The target is a bacterial general stress protein.

Target sequence: MNHLLELITDVKVSMLTTQDADGNLRSRPMQTTEAEASGVLWFFTSDHHGKAEEIEKDPRVNLSYAMPEKNRYISVSGLGEIVHDLDKKKELWKPVYKAWFADGPEDSHCALLKVYIEKAEYWDATSSTIVQIVGFTKALLTGKPYRGEANGPDSHKKIEFGKDANAPTA

Starting binder: SEAERIAAAVAEALAALRKLEKLIDRLEKKPKLTNDDWEDLDDNAVIAGVLAIDAQRATGNGDPELNELFDRVKRKFNKLRQ

All structures and changes in binding described here come from computational prediction, with no laboratory measurement.

## Variant 1: position 78

N78H leaves predicted binding about the same. In the binder's third helix, Asn78 rests against target Ala102. Histidine keeps that contact, reaches Trp100 and hydrogen-bonds to the Ala99 backbone. Binder Glu39 meanwhile loses its salt bridge to target Arg28, perhaps cancelling the gain. The starting design remains the current lead.

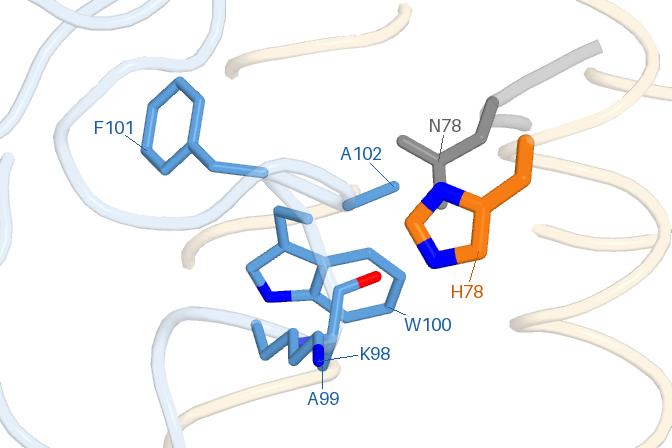
N78H beside target residues Lys98 to Ala102, with the old side chain gray, the new one orange and target residues blue. Throughout, dashed lines are the polar contacts of just the one model drawn; a bond that most other predictions lack is treated as absent in the text.

## Variant 2: position 43

With D43G, the modelled interface improves. Asp43, in the second helix, lay against target Pro29, which glycine only grazes. Binder Asn35 gains a hydrogen bond to the target's Gly50 backbone, Glu39 trades its salt bridge with target Arg26 for packing, and Val46 replaces Val50 against target Val13. Removing a carboxylate from beside a nonpolar ring plausibly lets the helix settle better. This becomes the current lead.

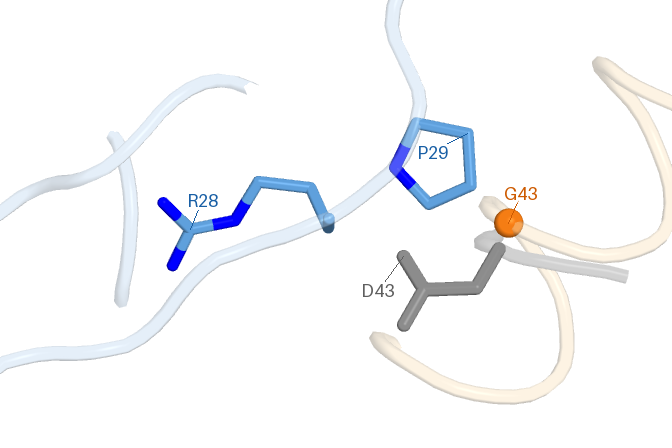
D43G near target Arg28 and Pro29.

## Variant 3: positions 52, 53, 74 and 82

A52V, I53V, K74A and Q82S together come out ahead in the prediction. Binder positions 52 and 82 make no lasting target contact before or after. The smaller Val53 and Ala74 still meet target Val96 and Ala99 respectively, while binder Val46 leaves target Val13. These contacts neither explain the gain nor single out a replacement. All four are carried into the current lead.

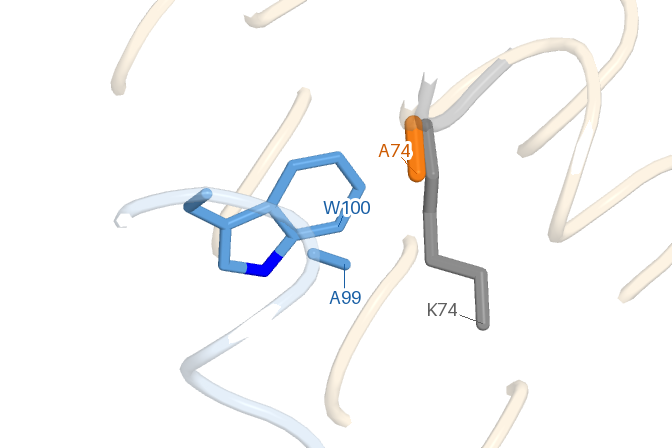
K74A beside target Ala99 and Trp100.

## Variant 4: position 70

Predicted binding is weaker with F70Q. The third helix's Phe70 covers target Ala99 and Trp100, whereas glutamine just brushes Ala99. A polar amide seems a poor substitute for an aromatic ring on this hydrophobic patch, and Phe70 stays.

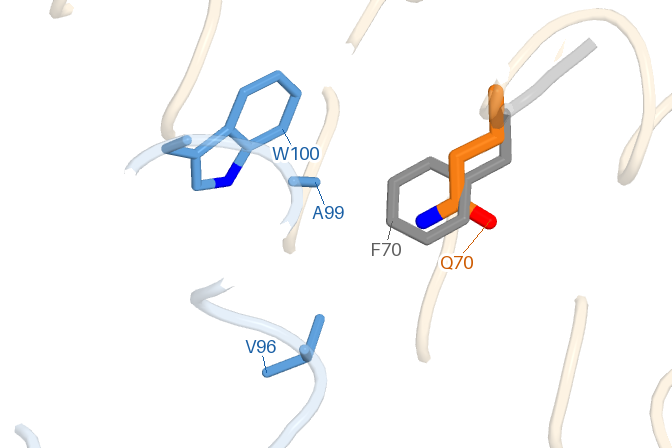
F70Q with target Val96, Ala99 and Trp100.

## Variant 5: position 74

A74L scores far below the current lead in the prediction. Leucine keeps alanine's contact with target Ala99 and adds Trp100, so lost contacts are not the explanation. Its branched bulk may crowd the spot where the third helix meets the target. Ala74 is retained.

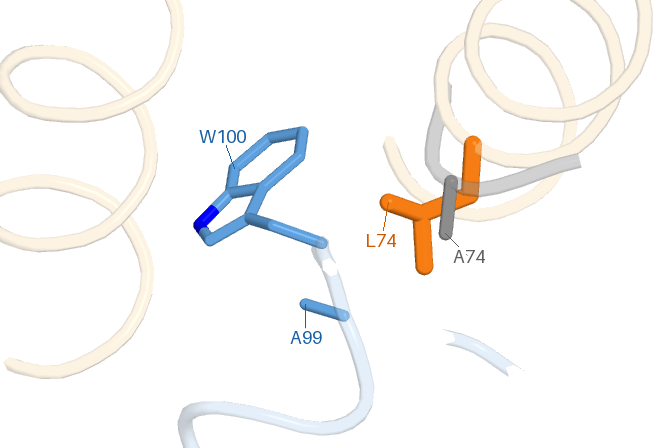
A74L next to target Ala99 and Trp100.

## Variant 6: positions 42, 50, 74 and 77

Combining D42G, V50I, A74M and F77M makes the modelled interface deteriorate sharply. Glycine gives up Asp42's hydrogen bond to target His49, and Ile50 keeps target Val13 but loses Lys12 and Gln31. Met74 still meets target Ala99, while Met77 only skims the Trp100 that phenylalanine covered. Binder Leu20 and Phe70 also leave that tryptophan, and Ile47 leaves target Pro29. The losses are too widespread to assign, and nothing is kept.

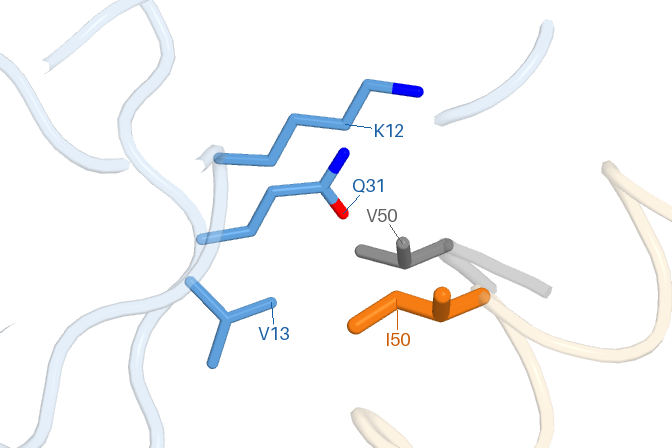
V50I among target Lys12, Val13 and Gln31.

## Variant 7: positions 39, 47, 74 and 77

E39D, I47R, A74V and F77V fall far behind in the prediction. Asp39 forms salt bridges to both Arg26 and Arg28 of the target, where glutamate bridged only Arg28, and Val74 holds target Ala99. However, Arg47 abandons target Pro29, Val77 and Phe70 lose target Trp100, and binder Asp54 loses its salt bridge to target Lys12. The new charge pairing apparently cannot offset these losses, so the current lead stands.

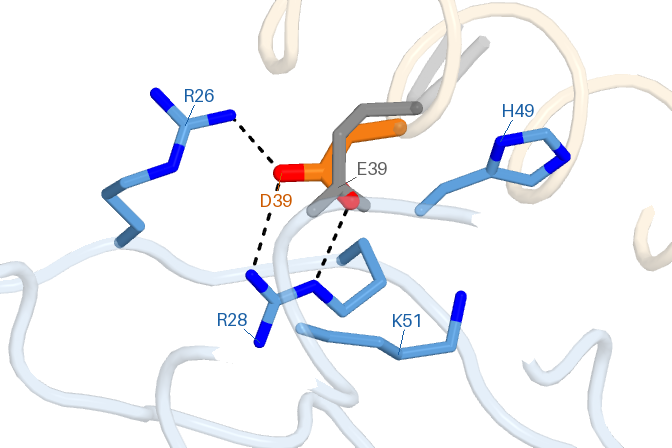
E39D with target Arg26, Arg28, His49 and Lys51.

## Variant 8: position 46

V46M weakens predicted binding. Midway along the second helix, Val46 sits against target Pro29, Met30 and Gln31. Methionine preserves these contacts and extends to Val13, so the contacts alone do not account for the drop. Compact valine, which stays, may fit with less strain.

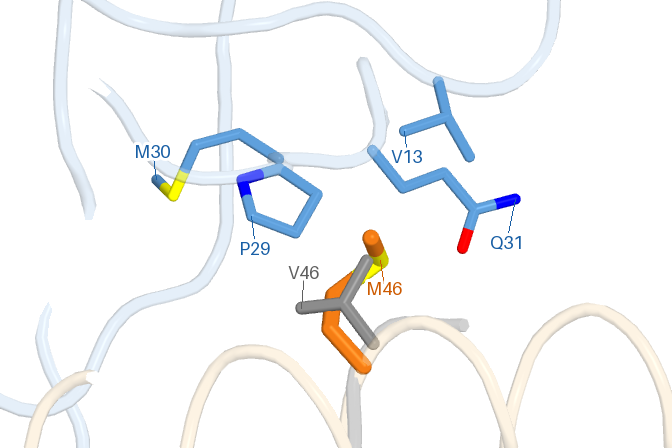
V46M against target Val13, Pro29, Met30 and Gln31.

## Variant 9: position 81

R81Y makes little difference to the modelled interface. Near the binder's C-terminus, Arg81 hydrogen-bonds to the target's Trp100 backbone and lies along Phe101 and His109. Tyrosine keeps His109, meets His48 and hydrogen-bonds to Ser46 instead. One large, hydrogen-bonding side chain seems able to stand in for the other. The current lead keeps arginine.

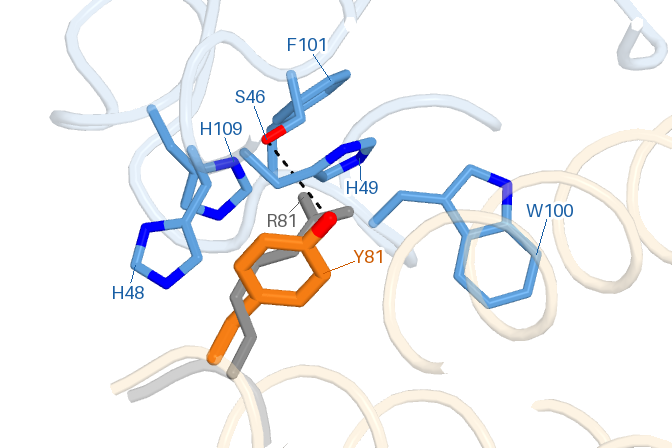
R81Y with target Ser46, His48, His49, Trp100, Phe101 and His109.

## Variant 10: positions 35, 36, 42 and 77

Predicted binding is much weaker with N35A, D36S, D42A and F77Q. The shortened second-helix side chains give up Asn35's hydrogen bonds to target His49 and Gly50, Asp36's salt bridge to Arg26, and Asp42's hydrogen bond to His49. Gln77 still touches target Trp100, though without an aromatic face. Stripping the polar network probably contributes, but its share cannot be separated. The set is dropped.

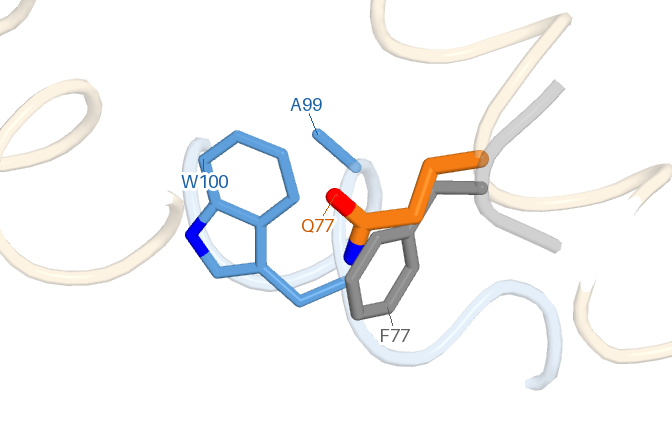
F77Q beside target Ala99 and Trp100.

## Variant 11: positions 45, 49, 53 and 57

The modelled interface deteriorates markedly under A45P, G49L, V53K and R57K, all in the second helix. Pro45 stays against target Trp100 and adds a backbone hydrogen bond, while Leu49 reaches target Val96, Tyr97 and Trp100, where glycine had only glancing contact. Lys57 escapes arginine's like-charge approach to target Lys12, but Lys53, still on Val96, creates another with Lys94. That repulsion, crowding by leucine or helix distortion by proline could each be responsible. None is adopted.

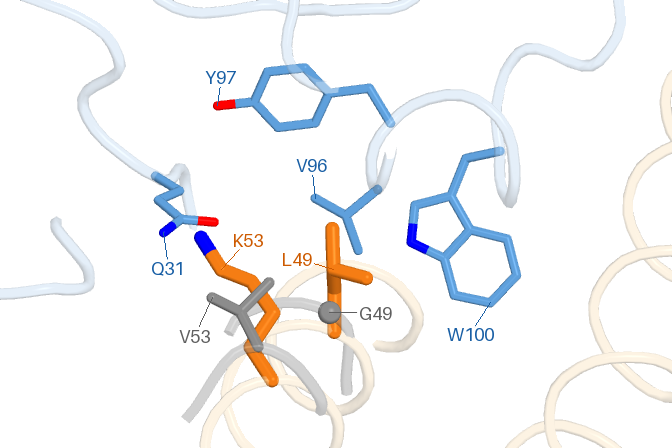
G49L and V53K with target Gln31, Val96, Tyr97 and Trp100.

## Variant 12: positions 64, 74, 78 and 82

P64K, A74K, N78H and S82Q come out behind in the prediction. Binder positions 64 and 82 remain off the interface, and Lys74 meets target Ala99 as alanine did. His78 adds target Trp100 but lacks the hydrogen bond that Asn78 now makes to the Ala102 backbone. Since N78H was neutral in the starting design, restoring the long lysine is one plausible cost, though it is not isolated. The current lead holds.

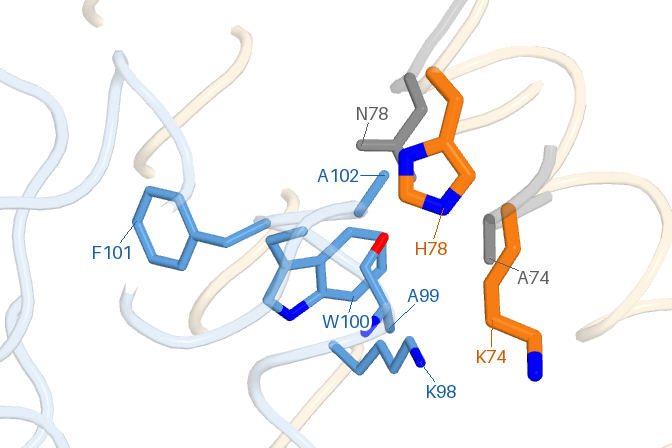
N78H and A74K along target residues Lys98 to Ala102.

## Variant 13: positions 20, 36, 57 and 77

With L20Y, D36E, R57E and F77Y, predicted binding is weaker. In the first helix, Tyr20 largely gives up leucine's contact with target Trp100, although Tyr77 maintains its own. Glu36 loses the salt bridge to target Arg26 despite keeping the charge, suggesting that geometry matters. Glu57 removes the like charge near target Lys12 without pairing with it. These replacements are set aside.

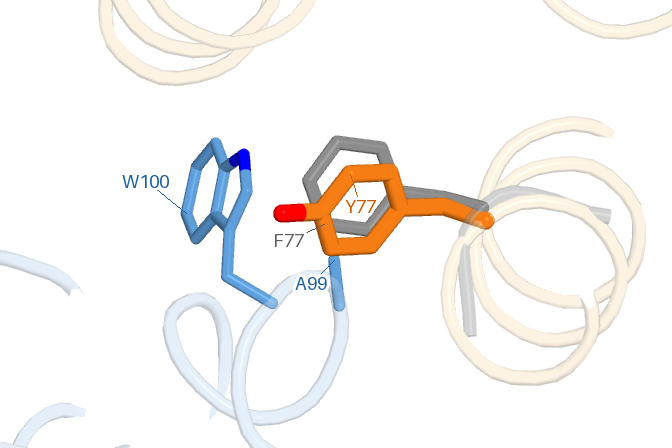
F77Y near target Ala99 and Trp100.

## Variant 14: position 39

E39H scores below the current lead in the prediction. Histidine lies against target Arg26 and Arg28 and hydrogen-bonds to the Ser27 backbone, but forfeits glutamate's salt bridge to Arg28. A negative charge likely suits this basic patch better than a mostly neutral ring, and Glu39 remains.

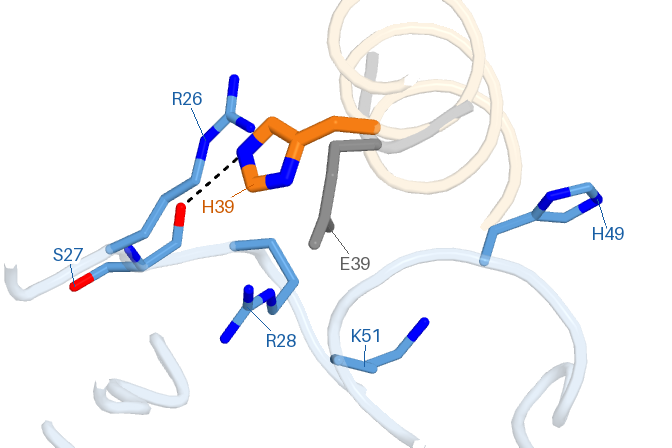
E39H with target Arg26, Ser27, Arg28, His49 and Lys51.

## Variant 15: positions 38, 77, 78 and 81

W38Y, F77K, N78P and R81M leave the modelled interface far poorer. Tyr38 keeps target His49 and adds His48. Lys77 still meets target Trp100, but binder Phe70 loses it. Pro78 and Met81 cannot donate the hydrogen bonds their predecessors made to the target backbone, and Met81 also leaves target Phe101 and scarcely reaches His109. Proline may additionally disturb the third helix. The current lead is unchanged.

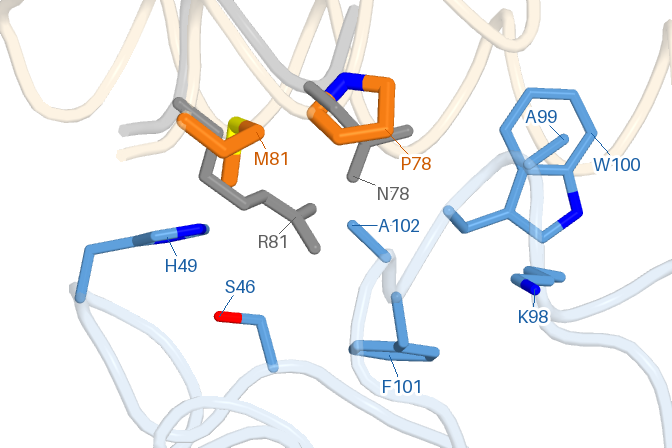
N78P and R81M with target Ser46, His49 and Lys98 to Ala102.

## Variant 16: positions 20, 36, 45 and 70

L20N, D36Q, A45Q and F70Y greatly weaken predicted binding. Asn20 and Tyr70 both lose target Trp100, with the tyrosine hydrogen-bonding to the Val96 backbone instead. Gln45 keeps the tryptophan contact but is more polar than alanine, and Gln36 reduces the salt bridge with target Arg26 to a hydrogen bond. Eroding the tryptophan's nonpolar surroundings is a likely contributor. Nothing carries forward.

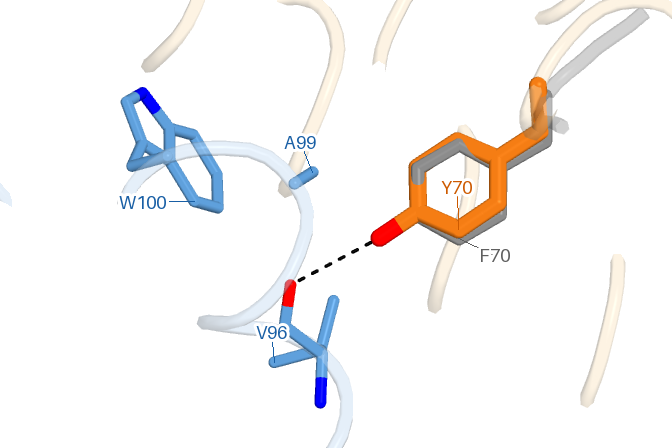
F70Y beside target Val96, Ala99 and Trp100.

## Variant 17: positions 20, 35, 36 and 53

The prediction puts L20F, N35T, D36Y and V53Y far behind the current lead. Phe20 holds target Trp100, and Tyr53 extends from target Val96 to Lys94. Thr35, however, loses the hydrogen bonds to target His49 and Gly50, and Tyr36 merely leans on target Arg26 where aspartate formed a salt bridge. Added aromatic surface does not appear to compensate, and the set is discarded.

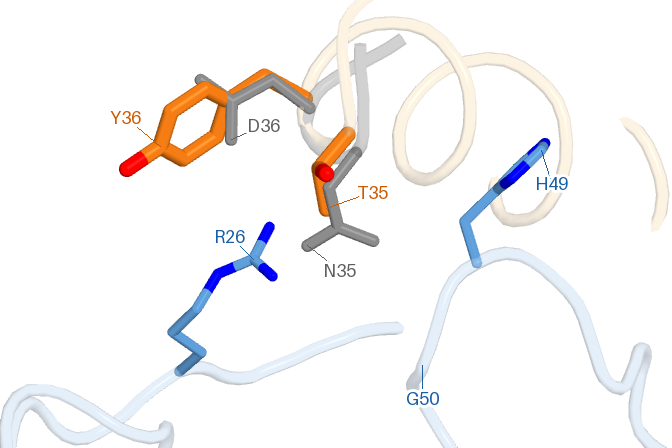
N35T and D36Y with target Arg26, His49 and Gly50.

## Variant 18: positions 35, 36, 43 and 74

The modelled interface deteriorates with N35Q, D36G, G43A and A74G. Gln35 swaps its hydrogen bonds with target His49 and Gly50 for one to target Glu54. Gly36 loses the salt bridge to target Arg26, which binder Glu39 takes up. Ala43 meets target Pro29 as binder Ile47 leaves it, and Gly74 makes only faint contact with target Ala99 and Trp100. No single cause is isolated, and none of these is kept.

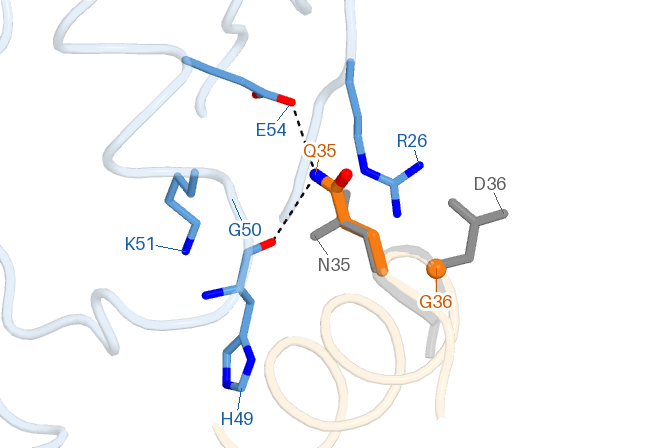
N35Q and D36G with target Arg26, His49, Gly50, Lys51 and Glu54.

## What the predictions favor

The best design is variant 3, carrying D43G, A52V, I53V, K74A and Q82S. Its interface is confidently modelled, and its predicted binding is far stronger than that of the starting design.

Final binder: SEAERIAAAVAEALAALRKLEKLIDRLEKKPKLTNDDWEDLDGNAVIAGVLVVDAQRATGNGDPELNELFDRVARKFNKLRS

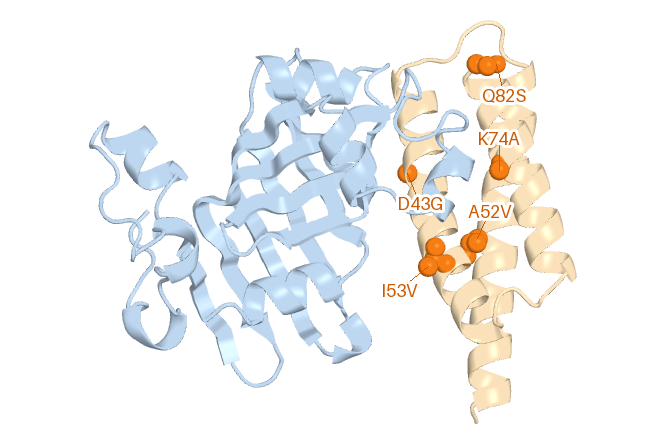
The final complex, with the target pale blue, the binder pale orange and side chains that differ from the start as orange spheres.

The predictions favor a nonpolar cradle around target Ala99 and Trp100, built from binder Leu20, Ala45, Phe70, Ala74 and Phe77. Single replacements support phenylalanine over glutamine at 70 and alanine over leucine at 74; evidence for the others comes from combinations. Along the target's Val13, Pro29 to Gln31 and Val96, compact binder residues fare best: Gly43, Val46, Ile47, Val50 and Val53.

Around this core, the favored binder offers acids to the target's basic residues: Asp36 to Arg26, Glu39 to Arg28 and Asp54 to Lys12. Binder Asn35 and Asp42 hydrogen-bond to target His49, while Asn78 and Arg81 bond to the target backbone between Ala99 and Ala102. Histidine at 78 and tyrosine at 81 each proved neutral as single replacements.

The predictions argue against extra bulk at binder positions 46 and 74, polar replacements around target Trp100, and losing the acids that face the target's arginines. Prolines within the contacting helices are also suspect, although they appear only in combinations.